# Designing a minibinder against methylmalonyl-CoA epimerase

The surface covered by our binder lay on a bacterial methylmalonyl-CoA epimerase. It was built largely from two loops, with a strand and a helix alongside, and it mixed leucines and aromatic rings with exposed backbone and charged side chains, mostly lysines.

Here is the target sequence: MLPDKDCILDHVAIAVSDLEKSIKIYEDLGLTFAAEREVVESQAVTTAFAAIDENAHIELLCPYGEDGPIHKYIAKKGEGIHHLCFKVPDVEKKAKELRDKGYVLLYDKASMGAGNCLVNFIHPKSTGGVLIEISQKL

And here is the starting design, a minibinder of 66 residues: NNLKENLTPEQREMLRMRAEALAAELLDMLEEYGVDGDDMSEEEERAYFDEFMRILKEFHEVRALL

This is the structural model for those sequences.
């Protein structure tokens, strides 16, 4: 049974040290990774993704080099879930609701992200240490 | 005309670049807290949030001008 439609999973981003080893793990679980890889030079990562369902995907983030944010994440915490992203119908309305409840958000007004989405981030202090992104498809 | 409150194109671009740098630093701090927050002493956590809130305030002020 899927949760209510006003908040659904968009992706789970996972920091990994060995992309092909990690791909095999999730393929053994039954996921299929797209053949394409994306290199994001500004963050020094190679990415791979696999759809979980019609809405959600796994995104693997594998650093190359020693200076990017994912390299730093792995050096301090090891491999693991880097952030969760939830799709919401209205990111500004959700952000206001969260601020009213005491959460700290990165943007005072949502920012444009990839794929024609508005996004915001919730500081992990109030989420038990989980970096959470909320997004709205335009 | 209030020229002190109106941005030239050059001033607007400098503020955009500043906002991008501040956003990048804030995102790094969010990631860092997710990694290190459990290991911070009360004093380290207080210093972290003092710095985070100062940077966040500047970020929002800069974005408000754009």
């Amino acid at each position: 049974m899927l949760p209510d439609k006003d908040c659904i999973l968009d992706h789970v981003a996972i920091a990994v040290s060995d992309l092909e080893k990690s791909i095999k793990i999730y393929e053994d679980l039954g996921l299929t990774f797209a053949a394409e890889r994306e290199v994001v030079e500004s963050q020094a990562v190679t990415t791979a993704f696999a759809a979980i369902d019609e809405n959600a995907h796994i995104e693997l983030l594998c650093p190359y080099g020693e200076d990017g944010p994912i390299h730093k994440y792995i050096a301090k915490k090891g491999e693991g879930i880097h952030h969760l992203c939830f799709k919401v119908p209205d990111v500004e309305k959700k952000a206001k609701e969260l601020r009213d409840k005491g959460y700290v958000l990165l943007y005072d007004k949502a920012s444009m992200g990839a794929g024609n989405c508005l996004v915001n981030f919730i500081h992990p202090k109030s989420t038990g240490g989980v970096l959470i992104e909320i997004s709205q498809k335009l | 005309n209030n020229l002190k409150e109106n941005l030239t194109p050059e001033q607007r671009e400098m503020l955009r670049m500043r906002a991008e740098a501040l956003a990048a630093e804030l995102l790094d701090m969010l990631e860092e807290y997710g990694v290190d927050g459990d290991d911070m002493s009360e004093e380290e956590e207080r210093a972290y949030f003092d710095e985070f809130m100062r940077i966040l305030k500047e970020f929002h002020e800069v974005r408000a001008l754009l």

The binder met this surface with its second and third helices. Its hydrophobic side chains gathered around target Leu106 and His123, while its Glu45 and Arg63 formed salt bridges with target Lys125 and Asp108, respectively.

Every structure here was predicted and every binding outcome inferred from those models, with nothing measured. A script chose the substitutions, and each candidate was built on the best design so far, which we will call the template.

## 1. Positions 33, 48 and 59

The first candidate put phenylalanine in place of Tyr33, tryptophan in place of Tyr48 and leucine in place of Phe59. Judged against the template, the set conferred diminished predicted binding. Binder Tyr33 had rested against target His123, Pro124 and Lys125, Tyr48 had hydrogen-bonded to that histidine, and Phe59 had covered target Leu106 and Tyr107. The candidate could not be placed reliably, and we cannot assign the loss to any single substitution.

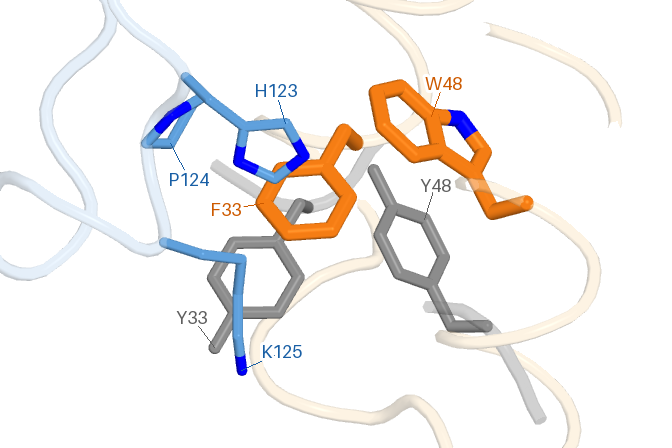
Phenylalanine in place of Tyr33 and tryptophan in place of Tyr48, with old side chains gray, new ones orange, and target His123, Pro124 and Lys125 blue. These views use one predicted model apiece and draw its polar contacts as dashes; some don't hold up in repeat predictions, and the text doesn't count them.

## 2. Position 45

Next came methionine in place of Glu45, in the third helix, and the predicted direction for binding was downward. The glutamate had paired with target Lys125. Methionine has similar reach but no charge, so the starting design may have depended on that salt bridge, although there was no trustworthy model of the new complex to check.

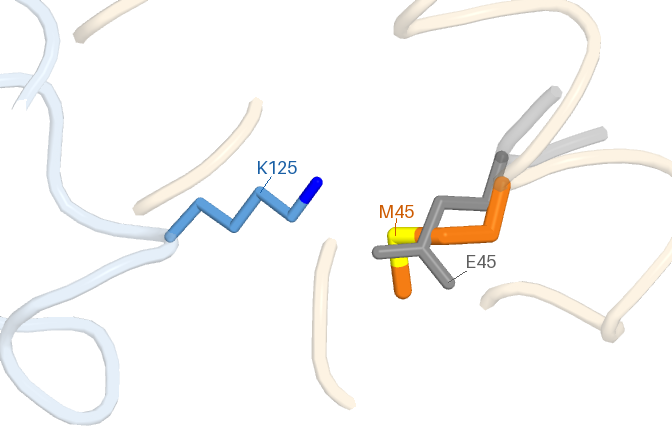
Methionine in place of Glu45, beside target Lys125.

## 3. Position 45

Tryptophan in place of Glu45 likely made the binder looser than the template, according to the prediction. Again the model settled on no clear arrangement. A large aromatic ring was apparently no substitute for the charge facing target Lys125 either.

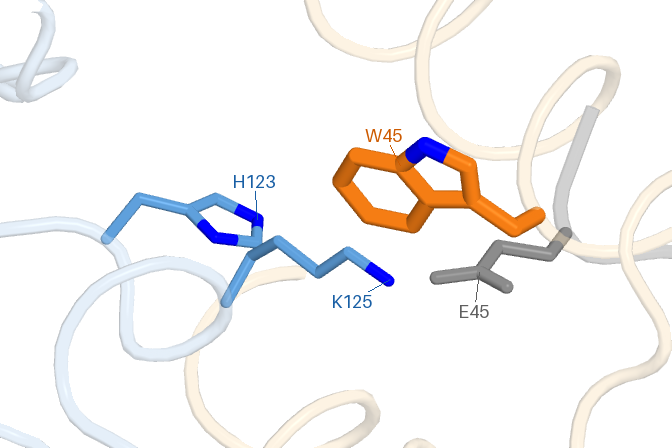
Tryptophan in place of Glu45, with target His123 and Lys125.

## 4. Positions 27, 49 and 63

Valine in place of Leu27, glutamine in place of Phe49 and serine in place of Arg63 together reduced modelled binding. On the target, the leucine had touched Leu106 and Phe121, the phenylalanine His123 and Lys125, and the arginine the loop from Tyr107 to Lys109. Shorter or more polar replacements plausibly gave up some of these contacts, but their placement remained uncertain.

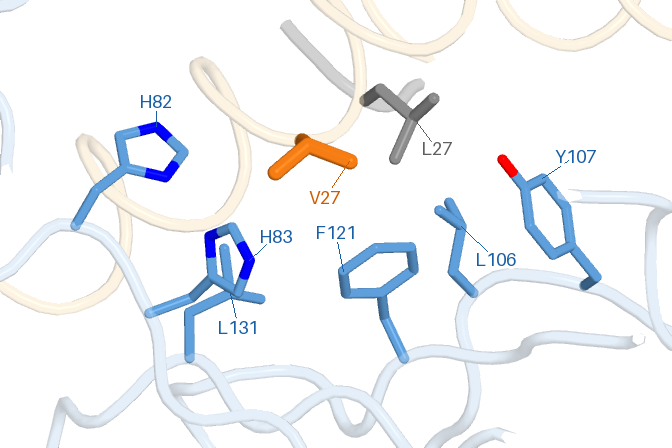
Valine in place of Leu27, with target residues including Leu106 and Phe121.

## 5. Position 26

With valine in place of Leu26, in the second helix, expected binding moved downward. The leucine had lain against target Leu106. Valine is shorter and less comfortable in a helix, and either property could have mattered, since no dependable structure emerged to separate them. The starting design remained the template.

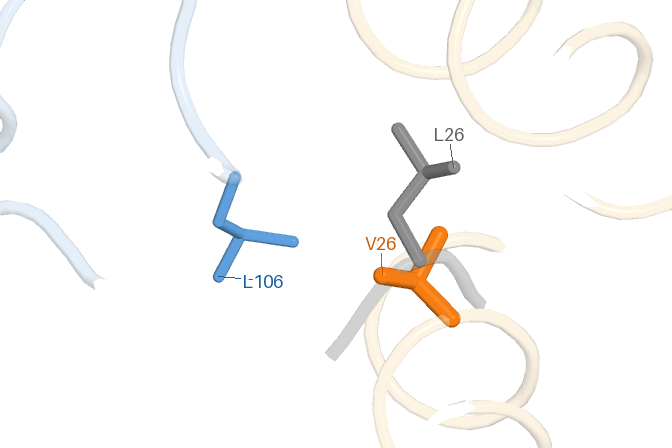
Valine in place of Leu26, beside target Leu106.

## 6. Position 23

Glutamate in place of Ala23 was predicted to make a far tighter binder. The alanine, in the second helix, had made no consistent contact. Glutamate reached target Tyr107, lying against it and forming a hydrogen bond. Elsewhere, binder Asp28 gained a salt bridge to target Lys72, and binder Leu30 met target Leu106, which suggests that the new anchor helped seat the whole helix. This candidate became the template.

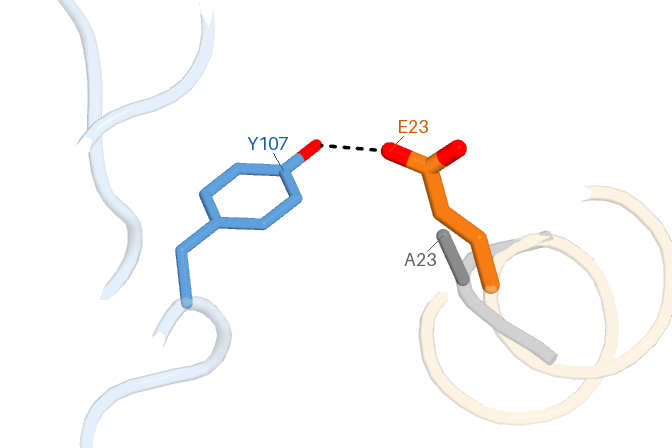
Glutamate in place of Ala23, beside target Tyr107.

## 7. Position 30

Judged against that template, methionine in place of Leu30 conferred improved predicted binding. It kept the leucine's contacts with target Leu106, His123, Pro124 and Leu131 and added Phe121, while binder Glu32 gained a salt bridge to target Lys76. A longer, unbranched side chain probably followed this hydrophobic patch more closely. Met30 was carried forward with Glu23.

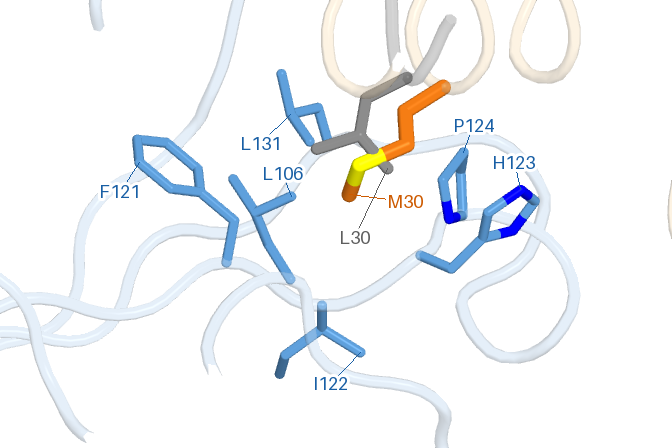
Methionine in place of Leu30, among target Leu106, Phe121, His123, Pro124 and Leu131.

## 8. Position 31

For histidine in place of Glu31, computed binding stayed about level. Both side chains hydrogen-bonded to target His82, and the histidine traded contact with target Tyr73 for Leu131. A negative charge therefore seemed unnecessary at this point on the second helix. The template was unchanged.

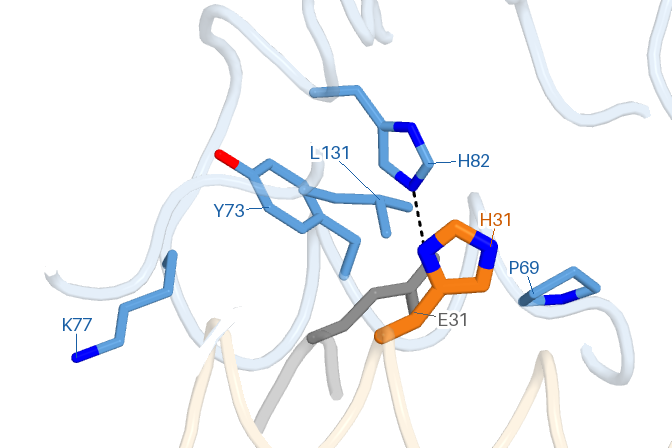
Histidine in place of Glu31, with target residues including Tyr73, His82 and Leu131.

## 9. Positions 23, 56 and 63

Tyrosine in place of Glu23, methionine in place of Leu56 and glutamine in place of Arg63 made the binder far looser in the prediction. Those positions had supplied the hydrogen bond to target Tyr107, a contact with target Leu106 and the salt bridge to target Asp108. Disturbing several holds on one loop may explain the size of the drop, but the candidate had no convincing bound structure.

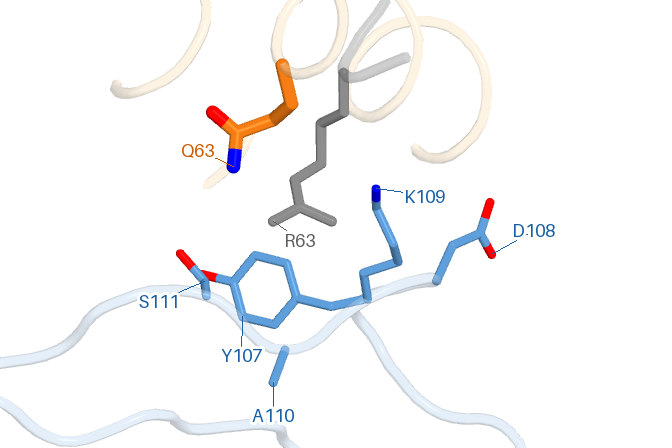
Glutamine in place of Arg63, beside the target stretch from Tyr107 to Ser111.

## 10. Positions 31, 34 and 49

This candidate carried asparagine in place of Glu31, methionine in place of Gly34 and tryptophan in place of Phe49. Compared with the template, it showed improved modelled binding.

The asparagine kept the hydrogen bond to target His82 and added one to the backbone of target Pro69. Where glycine had only grazed the surface, methionine settled among target Tyr73, His82, Pro124 and Leu131. The tryptophan retained target His123 and Lys125 and extended to Val104, which binder Met53 now touched too. In exchange, binder Met30 lost target Phe121 and Leu131, and binder Glu32 lost its salt bridge.

Filling empty space with a residue that also suits a helix is an attractive explanation, but no substitution here was tested alone. All three entered the template.

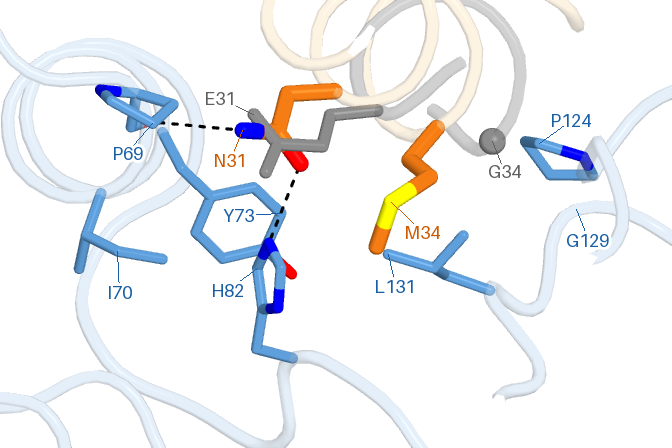
Asparagine in place of Glu31 and methionine in place of Gly34, with target Pro69, Tyr73, His82, Pro124 and Leu131.

## 11. Positions 45, 59 and 60

With glutamine in place of Glu45, valine in place of Phe59 and alanine in place of His60, predicted binding went sharply downward. Glutamine hydrogen-bonded to target Lys125, but valine lost the ring's contacts with target Leu106 and Tyr107, and alanine lost the hydrogen bonds to the target backbone at Leu106 and Asp108. Binder Glu23 also lost its hydrogen bond, and binder Asp28 its salt bridge. The smaller side chains probably left the loop poorly held.

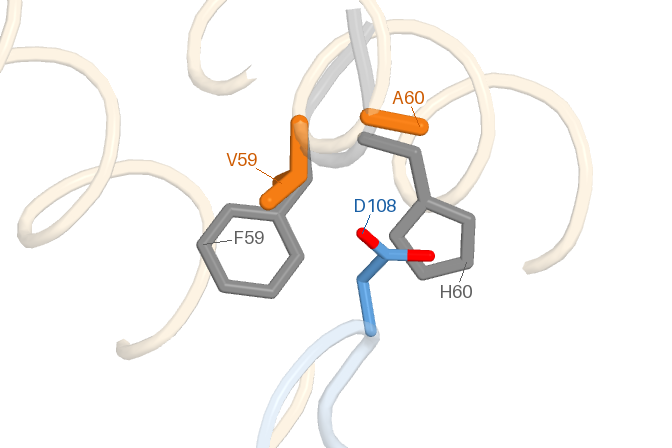
Alanine in place of His60 and valine in place of Phe59 near target Asp108, with the old binder laid onto the new pose.

## 12. Position 26

Arginine in place of Leu26 was expected to make the binder much looser. It still touched target Leu106 and even hydrogen-bonded to its backbone. However, the hydrogen bond from binder Glu23 to target Tyr107 disappeared, as did the salt bridge from binder Asp28 to target Lys72. Fitting a long, charged group into a hydrophobic contact may have cost more than the new bond returned.

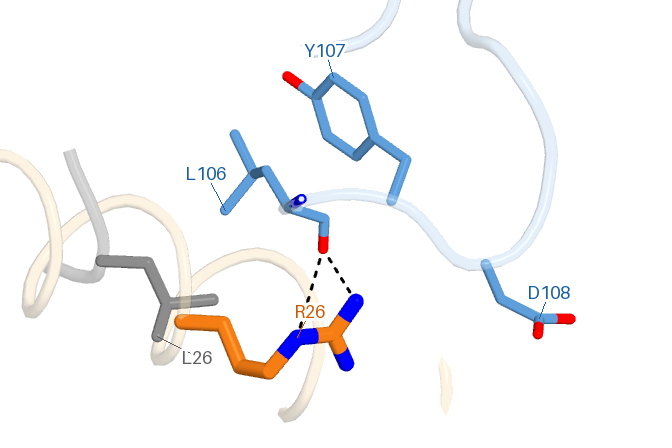
Arginine in place of Leu26, with target Leu106, Tyr107 and Asp108.

## 13. Positions 30, 36 and 63

Judged against the template, tyrosine in place of Met30, glutamate in place of Asp36 and phenylalanine in place of Arg63 greatly diminished computed binding. The tyrosine made broad contact, including hydrogen bonds to the target backbone. But the glutamate lost the salt bridge to target Lys76, and the phenylalanine kept none of the arginine's hold on target Tyr107, Asp108 and Lys109. Those losses may have dominated, or the tyrosine may itself have been too bulky.

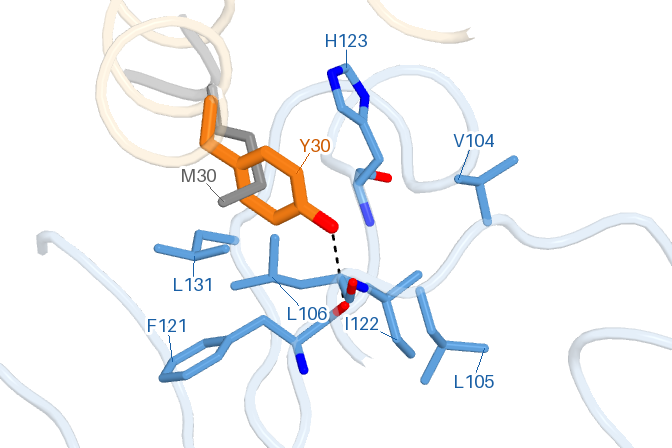
Tyrosine in place of Met30, among target Leu106, Phe121, Ile122, His123 and Leu131.

## 14. Position 31

Histidine in place of Asn31 moved predicted binding in no clear direction. The hydrogen bond to target His82 survived, the one to the backbone of target Pro69 became a simple contact, and contact with target Tyr73 was lost. The position seemed tolerant of polar side chains able to bond with that target histidine. The template kept Asn31.

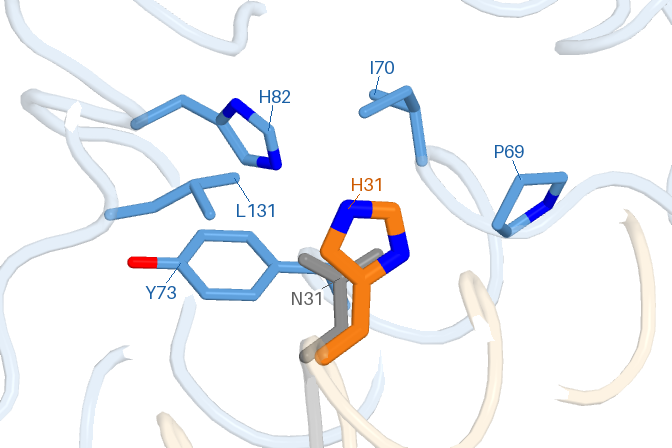
Histidine in place of Asn31, with target residues including Pro69, Tyr73 and His82.

## 15. Position 59

Isoleucine in place of Phe59 likely made a far looser binder, going by the model. The ring had covered target Leu106 and Tyr107, whereas isoleucine only brushed Asp108. Binder Leu26 also came away from target Leu106, and binder Glu23 and Asp28 lost their hydrogen bond and salt bridge. Because this substitution came alone, we can infer that hydrophobicity was insufficient here, and that the ring's reach and shape probably mattered.

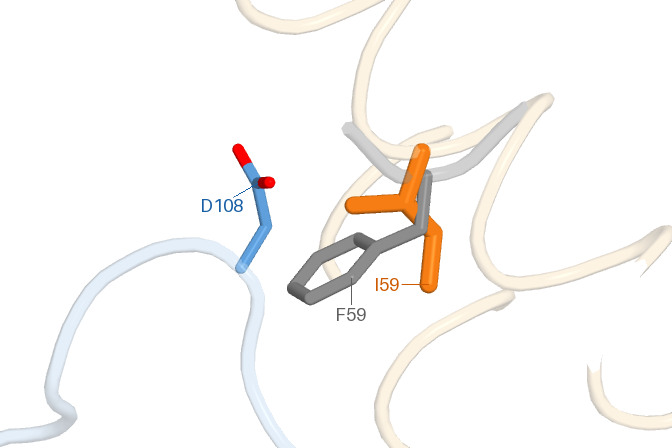
Isoleucine in place of Phe59 near target Asp108, with the old binder superimposed on the new pose.

## 16. Positions 45, 49 and 60

Valine in place of Glu45, lysine in place of Trp49 and asparagine in place of His60 conferred weaker predicted binding than the template's. Valine still touched target Lys125, and asparagine reproduced the histidine's backbone hydrogen bonds. Lysine, however, lost the ring's contacts with target Val104, His123 and Lys125, and binder Arg63 lost its salt bridge. Removing an acid and adding a positive charge near target Lys125 may have contributed.

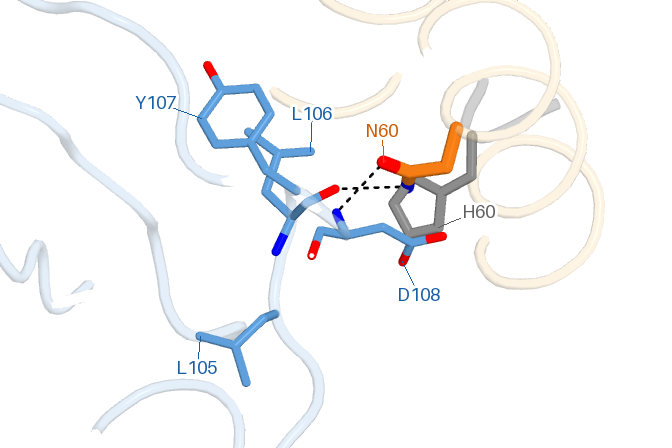
Asparagine in place of His60, beside the target loop from Leu105 to Asp108.

## 17. Positions 27, 45 and 49

For phenylalanine in place of Leu27, lysine in place of Glu45 and aspartate in place of Trp49, expected binding was about unchanged. Phenylalanine kept target Leu106 and added Phe121. Lysine made no lasting contact, while aspartate exchanged the tryptophan's packing for a salt bridge to target Lys125. Gains and losses apparently balanced, and the template stayed.

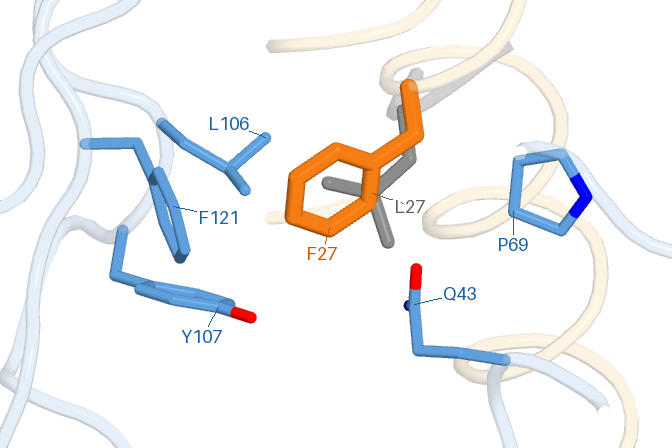
Phenylalanine in place of Leu27, with target residues including Leu106, Tyr107 and Phe121.

## What this target wants from a binder

The best design overall was candidate 10, with far better predicted binding than the start. It carried Glu23, Met30, Asn31, Met34 and Trp49.

Here is its sequence: NNLKENLTPEQREMLRMRAEALEAELLDMMNEYMVDGDDMSEEEERAYWDEFMRILKEFHEVRALL

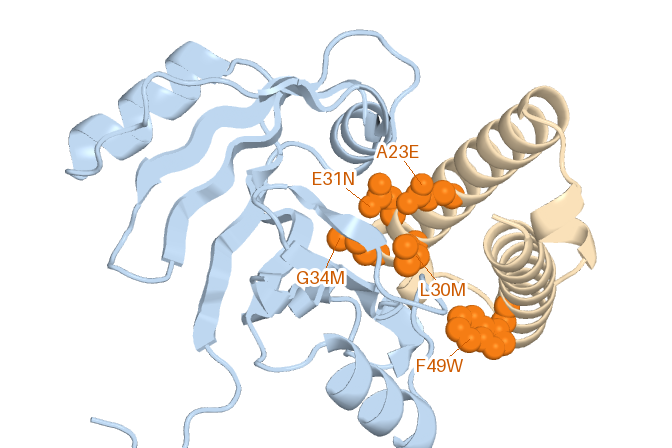
The whole final complex, with the target pale blue, the binder pale orange and side chains that differ from the start as orange spheres.

Above all, the predictions favored a firm hold on the target loop from Leu106 to Lys109. Single substitutions supported glutamate at binder position 23, leucine at 26 and phenylalanine at 59. Arginine at 63 and a side chain at 60 that could hydrogen-bond to the backbone also looked useful, though that evidence came from combined substitutions.

Around target His123 and Pro124, the predictions favored flexible hydrophobic packing from methionine at binder position 30 and, as part of a group, at 34, with aromatic rings retained at 33 and 48. Binder position 31 accepted several polar partners for target His82. Near target Lys125, an acid at binder position 45 or 49 appeared helpful, and binder Asp28 and Asp36 matched the lysines of the target helix.

The choices to avoid, on these predictions, were valine or arginine at binder position 26, aliphatic replacements for the ring at 59, and leaving target Lys125 without a nearby acid. A new hydrogen bond counted for little when the contacts around it were lost.